Client: The target is a carrier domain-containing protein from Marinobacterium: MNETAKNSEQILAILKRELGNIAPEADLDALEPSLDVREELDIDSFDFVRYIAAVCETLETDVPEQDYIEFSTLERAQRYLLR

The starting binder is a nanobody: QVQLQESGGGLVQAGGSLRLSCAASGSISSLDIMGWYRQAPGKEREFVAAIIGDEYPKYADSVKGRFTISRDNAKNTVYLQMNSLKPEDTAVYYCAVTGLFSPTPQYWGQGTQVTVSS

The two are predicted to dock like this:
């Protein structure tokens, strides 16, 4: 386990924090993890890419563009980042 | 350190078109945000358009459908194609670079005047 490895709870917290920076008016504790964050929070593709980039910087990881779809829901992103 | 040089401004009749260019020199990532802001006399500087890389544009509502932003990452140059220009578009247009993780632009150009006559 490296120093940047995170457990499932830590990853979810990081996802919510960075999503809140893009959508500061959102109630992220009320956001169901299976729902599409772009639709629920009205996030355009520009801000969606910034969200993913911020998560990647925090976790010191790289997510190729073809995998951005995995960030469409909190639970998909969490599962993707745990692999 | 980044330096930005705008070009392409000028005088044009309403309904006309202009294409602005902005070349960046210095250290800039292909994923940094390049964009355009404008300031009319007596008004605050306002966002016009920005792009991440060469694929993810964003536009102010007032210019959607009329302006198109594009970027040549190999040349570190951003373009703003302005069509169907209106007198309300008259302003100094500034090129800006924002780091992908930064909330506001870090570097600004000197500006280029766009004047749209009725």
């Amino acid at each position: 386990m490296n120093e940047t490895a995170k457990n499932s709870e830590q990853i979810l917290a990081i996802l919510k924090r960075e999503l809140g920076n893009i959508a500061p008016e959102a109630d992220l504790d009320a956001l169901e993890p299976s729902l599409d964050v772009r639709e629920e929070l009205d996030i355009d593709s520009f801000d969606f890419v910034r969200y993913i980039a911020a998560v990647c910087e925090t976790l010191e990881t790289d997510v190729p563009e073809q995998d951005y779809i995995e960030f469409s829901t909190l639970e998909r992103a969490q599962r993707y980042l745990l692999r | 350190q980044v330096q930005l040089q705008e070009s392409g401004g000028g005088l044009v009749q309403a309904g006309g078109s202009l294409r602005l260019s902005c070349a960046a020199s210095g250290s800039i990532s292909s994923l940094d945000i390049m964009g355009w802001y404008r300031q009319a006399p007596g008004k605050e500087r306002e966002f016009v358009a920005a792009i991440i890389g060469d694929e993810y544009p964003k536009y102010a509502d007032s210019v959607k459908g009329r302006f198109t932003i594009s970027r040549d990452n190999a040349k570190n140059t951003v373009y703003l194609q302005m069509n169907s220009l209106k007198p309300e578009d008259t302003a100094v247009y500034y090129c800006a670079v924002t780091g992908l993780f930064s909330p506001t632009p870090q570097y600004w150009g000197q500006g280029t005047q766009v004047t749209v006559s009725s």

Consultant: All structures and outcomes here are computed predictions, not measurements, and real binding may differ.

Client: The first trial is I52V/Y56T in CDR2, numbering each chain sequentially. Binder Ile52 rests against target Phe46 and Val49, while binder Tyr56 touches Val49 and hydrogen-bonds to target Glu65. Does this improve binding?

Consultant: No, predicted binding is far worse, with no reliable pose. Both side chains shrink, probably sacrificing packing, but their effects can't be separated.

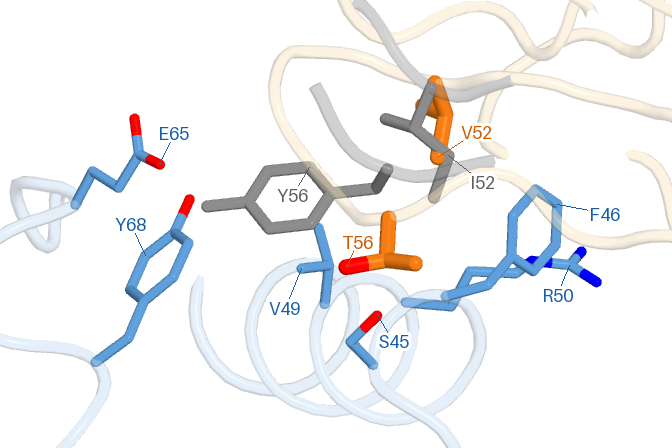
I52V/Y56T overlaid on the earlier pose, with old side chains gray, new ones orange and target residues, including Phe46, Val49 and Glu65, blue. These views use one predicted model apiece and draw its polar contacts as dashes; the discussion ignores those that don't recur across predictions.

Client: Binder Lys58 forms salt bridges with target Asp44 and Asp47 and lies against Phe46. Does K58G help, hurt or make no difference?

Consultant: It hurts badly in the prediction, leaving no trustworthy pose. Glycine offers neither the charge to pair with the aspartates nor a carbon chain to cover the ring, which likely explains the loss.

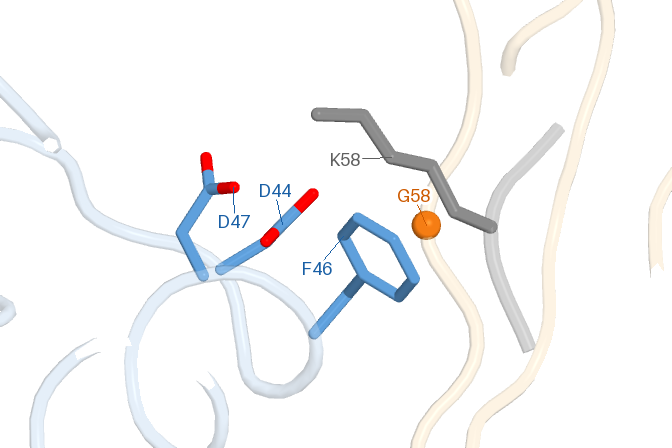
K58G beside target Asp44, Phe46 and Asp47.

Client: I52V/Y56F returns to the binder pair touching target Phe46, Val49 and Glu65. How does it affect recognition?

Consultant: Modelled recognition suffers greatly, and the binder's placement is uncertain. Valine is one carbon shorter and phenylalanine lacks tyrosine's hydrogen-bonding hydroxyl, so either small loss could matter.

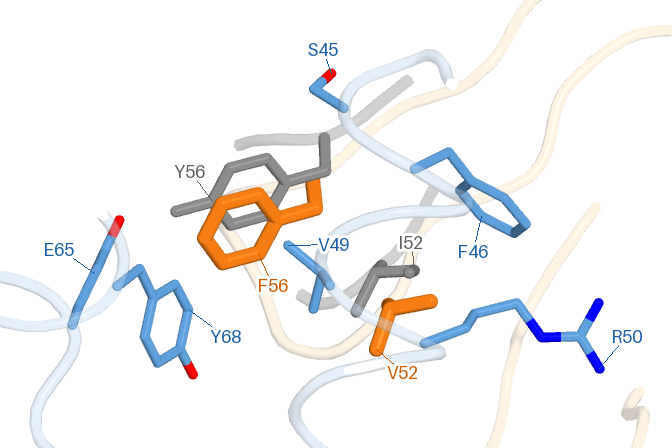
I52V/Y56F near target Phe46, Val49, Glu65 and Tyr68.

Client: Y56W/F101Y changes that same tyrosine and CDR3's Phe101, which touches target Ala53, Ala54 and Glu57. What happens to predicted affinity?

Consultant: It falls, and no dependable pose emerges. Tryptophan may fit the tyrosine's site poorly, though either substitution could be responsible.

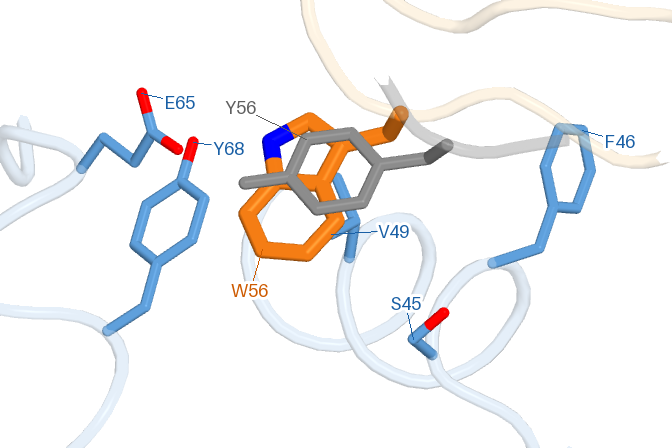
Y56W near target Val49, Glu65 and Tyr68.

Client: F101H/P103D replaces that phenylalanine and binder Pro103, which only grazes target Arg50. Is the binder less effective?

Consultant: No, it is predicted to be more effective, and becomes the best design so far. Binder His101 hydrogen-bonds to target Glu18 and Glu57 and touches Ala54, while binder Asp103 forms a salt bridge with Arg50. The binder's Ile52 and Leu100 also gain packing. Polar partners plausibly suit these charged target residues, though neither substitution can take sole credit.

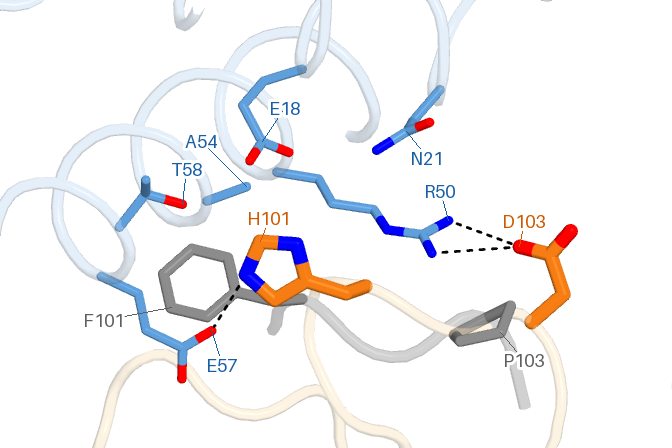
F101H/P103D, with the old binder overlaid on the new pose, near target Glu18, Arg50 and Glu57.

Client: On that design, CDR1's Ile33 touches target Phe46 and Arg50, and CDR2's Glu55 sits near target Glu65. Can I order I33P/E55R without losing binding?

Consultant: Yes, binding is expected to improve, so both substitutions carry forward. Binder Pro33 keeps the Phe46 contact, and binder Arg55 lies against Glu65 in a salt bridge. Turning repulsion into attraction is a plausible reason, but proline's rigidity may also contribute.

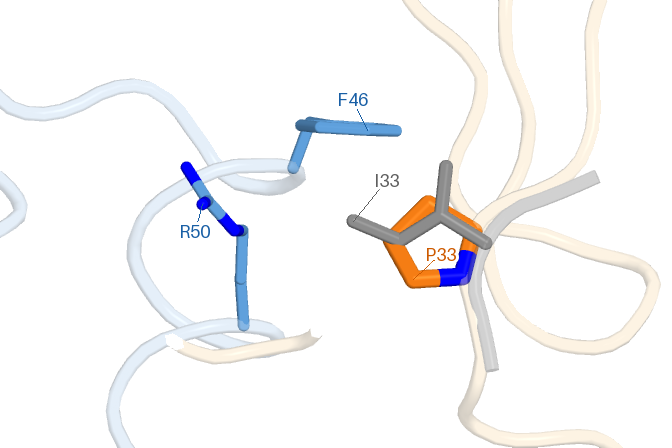
I33P beside target Phe46 and Arg50.

Client: Binder Ile52 now touches target Phe46, Val49 and Arg50, while binder Gly99 just brushes Arg50. Does I52L/G99F bind better?

Consultant: No, it is predicted to bind worse. Leucine keeps the same partners, the new phenylalanine finds no stable contact, and binder Asp103 loses its salt bridge. Bulk at position 99 may disturb CDR3, or leucine may fit less well.

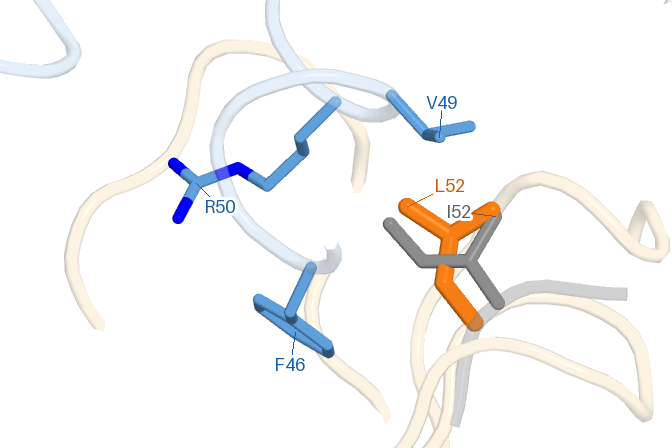
I52L with target Phe46, Val49 and Arg50.

Client: K58G/L100K replaces the lysine between the target's aspartates and also binder Leu100. That leucine touches target Ala53, Ala54 and Glu57, and its backbone hydrogen-bonds to Arg50. How do you rate it?

Consultant: It hurts predicted binding severely, with no convincing pose. K58G is already damaging alone, so this says little about lysine at position 100.

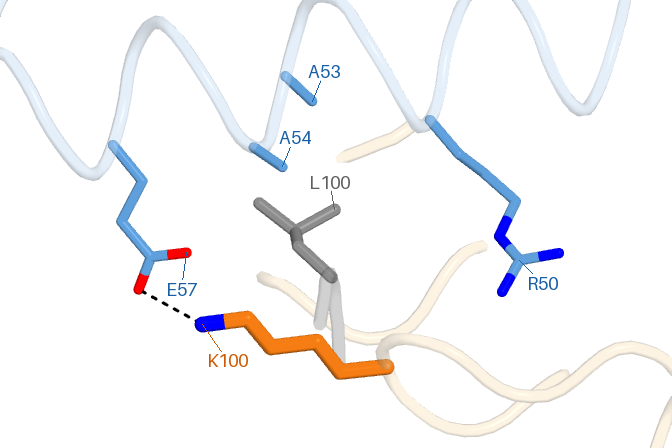
L100K near target Arg50, Ala53, Ala54 and Glu57.

Client: Target Arg50 hydrogen-bonds to the backbone of binder Ser102 and pairs with binder Asp103. What does S102G/D103N do to recognition?

Consultant: Predicted recognition looks essentially the same, and the pair isn't kept. Glycine preserves the backbone bond, and asparagine replaces the salt bridge with a hydrogen bond. A neutral polar partner seems sufficient for Arg50 here.

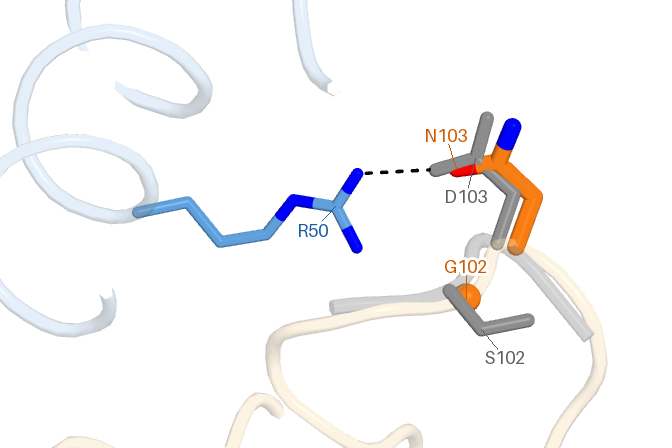
S102G/D103N beside target Arg50.

Client: Describe the change in predicted affinity from L100G, at the binder leucine covering target Ala53, Ala54 and Glu57.

Consultant: It falls sharply, and the binder can't be placed reliably. The small alanines probably leave a flat patch that needs a sizeable side chain to cover it, and glycine may also loosen the loop.

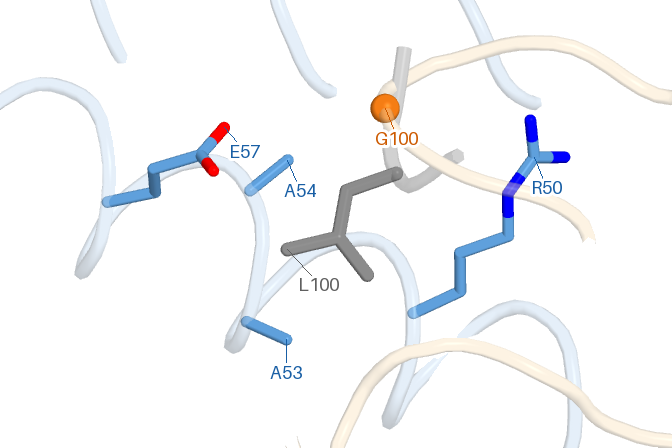
L100G overlaid on the earlier pose, near target Arg50, Ala53, Ala54 and Glu57.

Client: Binder His101 hydrogen-bonds to target Glu18 and Glu57 and touches Ala54. Does H101R make the binder less effective?

Consultant: No, more effective by prediction, making this the best design so far. Arginine forms salt bridges with both glutamates, rests against target Asn21 and Ala54, and hydrogen-bonds to target Thr58 and the Ala54 backbone. Binder Pro33 and Leu100 also gain packing against target Arg50. A long, positive side chain appears well matched to this acidic patch.

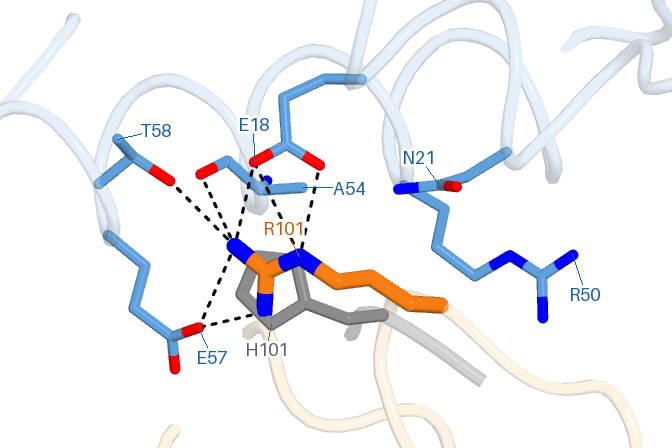
H101R among target Glu18, Asn21, Ala54, Glu57 and Thr58.

Client: P33D/R101F changes that arginine and binder Pro33, which now touches target Phe46 and Arg50. Is it safe to order?

Consultant: No, binding is expected to drop steeply. Binder Asp33 touches Phe46 and forms a salt bridge with Arg50, but binder Asp103 loses its own. Phenylalanine merely rests on target Ala54 and Glu57. Losing the arginine's polar network is a likely cost, although the aspartate may share the blame.

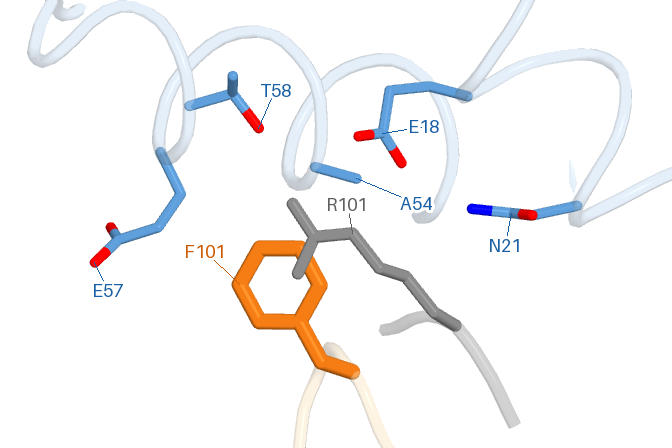
R101F among target Glu18, Asn21, Ala54, Glu57 and Thr58.

Client: P33F/L100R replaces the same proline and binder Leu100, now against target Arg50, Ala53, Ala54 and Glu57. Does binding go up?

Consultant: No, modelled binding is far worse, and the pose shifts. Phenylalanine touches target Phe46, Val49 and Arg50, but binder Ala50 and Ile52 lose Phe46, and the new arginine hardly reaches Arg50. The ring may wedge the binder aside, or the added positive charge may sit poorly near Arg50.

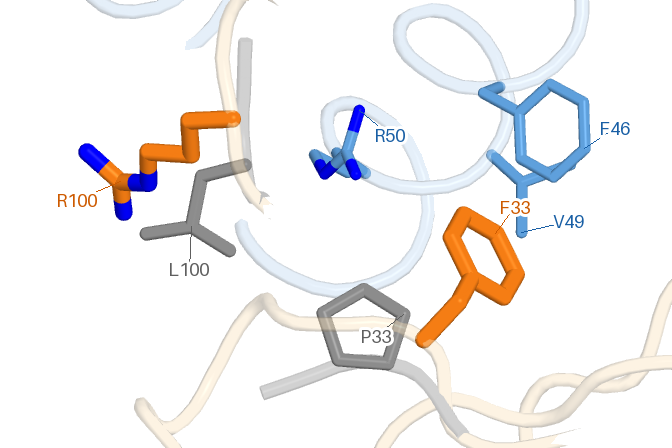
P33F/L100R, with the old binder overlaid on the new pose, near target Phe46, Val49 and Arg50.

Client: Binder Arg101 bridges target Glu18 and Glu57 and contacts Asn21, Ala54 and Thr58. Rate R101K: helps, hurts or neutral?

Consultant: It hurts predicted binding. Lysine keeps the salt bridges, the Ala54 packing and the Thr58 hydrogen bond, but misses Asn21 and the Ala54 backbone. This suggests that arginine's broad, hydrogen-bonding tip matters beyond its charge.

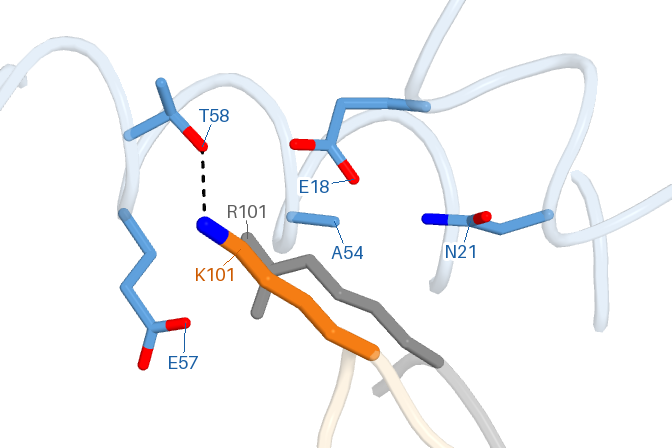
R101K with target Glu18, Asn21, Ala54, Glu57 and Thr58.

Client: How does P33V, at the binder proline against target Phe46 and Arg50, affect recognition?

Consultant: Predicted recognition suffers heavily. Valine keeps both partners, though binder Arg55 and Leu100 lose some packing. The contacts don't fully explain so large a drop; proline may hold CDR1 in a useful shape.

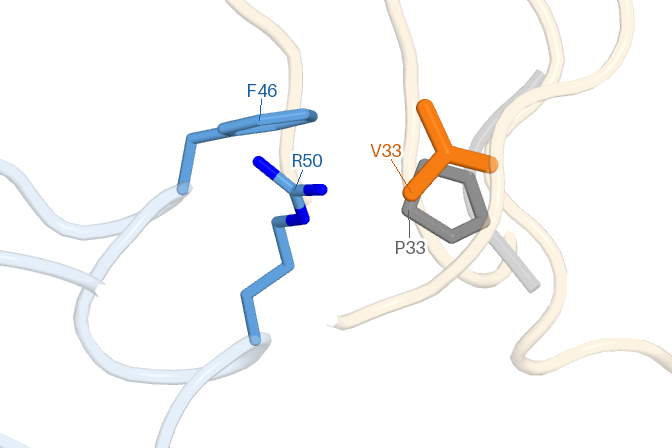
P33V beside target Phe46 and Arg50.

Client: CDR2's Pro57 only skims target Phe46. What does P57T do to predicted affinity?

Consultant: It holds about steady, so proline stays. Threonine lightly brushes target Ser45 and Phe46. Binder Lys58 gains packing against target Asp44, while binder Arg55 loses its packing against target Glu65. Position 57 seems peripheral.

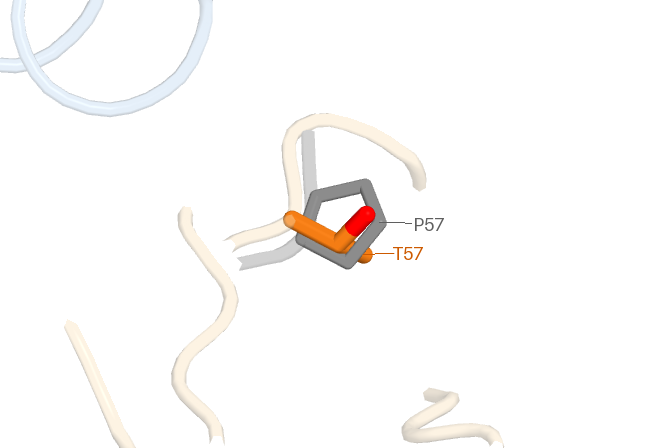
P57T, with no target residue near enough to draw.

Client: CDR2's Asp54 has no consistent contact with the target. Does D54G make the binder less effective?

Consultant: No, it is predicted to be about equally effective, and isn't carried forward. Glycine makes no lasting contact either, which probably explains the tolerance, although binder Arg55 and Leu100 lose some packing.

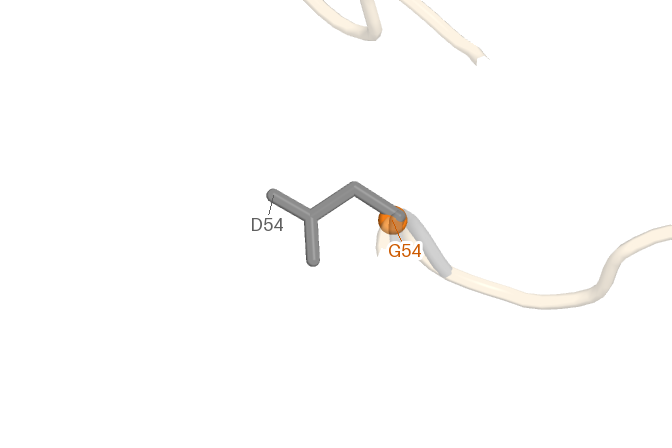
D54G, with no target residue within drawing range.

Client: Can I order L100S without losing binding? That binder leucine still covers target Arg50, Ala53, Ala54 and Glu57.

Consultant: No, a large drop is predicted. Serine makes only a backbone hydrogen bond to Arg50, and the pose shifts. Binder Arg55 finds salt bridges with target Glu57 and Asp62, while binder Ile52 leaves target Phe46. Together with the glycine result, this suggests leucine's nonpolar bulk holds the binder in position.

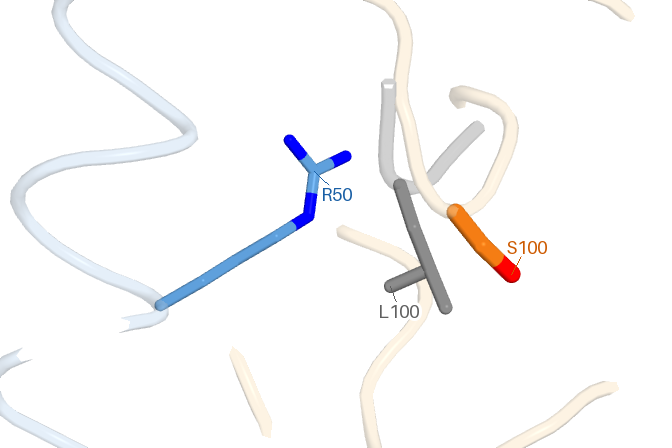
L100S, with the old binder overlaid on the new pose, beside target Arg50.

Client: Binder Ile52 touches target Phe46, Val49 and Arg50. Binder Tyr56 touches target Val49 and Tyr68 and hydrogen-bonds to Glu65. Does I52K/Y56F improve binding?

Consultant: No, computed binding is far worse, with no credible pose. Lysine would bring charge into a largely nonpolar patch beside Arg50, and phenylalanine lacks the hydroxyl. Either could be the cause.

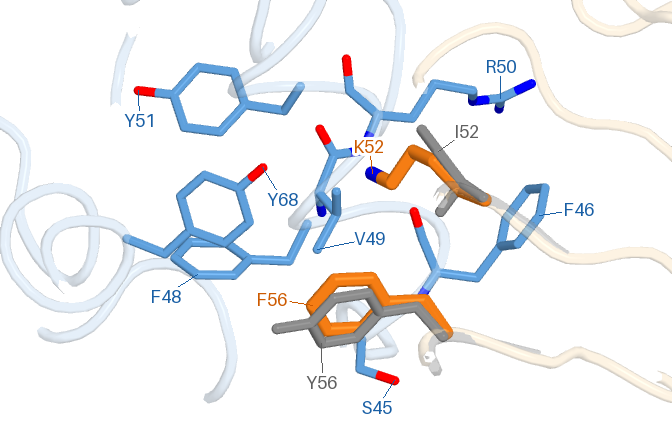
I52K/Y56F overlaid on the earlier pose, near target Phe46, Val49, Arg50 and Tyr68.

Client: Which design is best overall?

Consultant: The one carrying I33P/E55R/F101R/P103D. It has a confidently modelled interface and is predicted to bind far better than the starting nanobody: QVQLQESGGGLVQAGGSLRLSCAASGSISSLDPMGWYRQAPGKEREFVAAIIGDRYPKYADSVKGRFTISRDNAKNTVYLQMNSLKPEDTAVYYCAVTGLRSDTPQYWGQGTQVTVSS

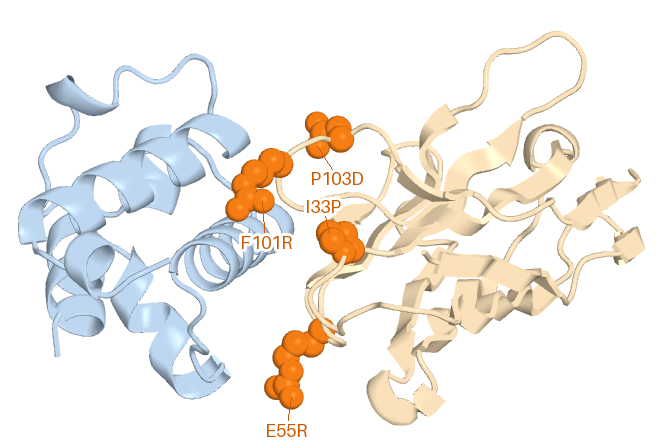
The whole final complex, with the target pale blue, the binder pale orange and side chains that differ from the start as orange spheres.

Client: What does this target want from a binder?

Consultant: The predictions favor a nonpolar center ringed by complementary charges. In the center, binder Pro33, Ala50, Ile52 and Tyr56 cover the patch around target Phe46 and Val49, while binder Leu100 covers target Ala53 and Ala54.

Around it, they favor positive side chains facing the target's acids: binder Lys58 for Asp44 and Asp47, and binder Arg101, ahead of histidine or lysine, for Glu18 and Glu57. Binder Arg55 appears to suit target Glu65, though its effect is never isolated. Target Arg50 takes a backbone hydrogen bond from binder position 102 and an acidic or neutral polar partner at 103.

The binder substitutions to avoid are those that strip Lys58, shrink Leu100, or replace Pro33 or Arg101. Ile52 and Tyr56 are also best kept, although that evidence comes only from paired substitutions. Positions 54 and 57, and the side chain at 102, look more forgiving.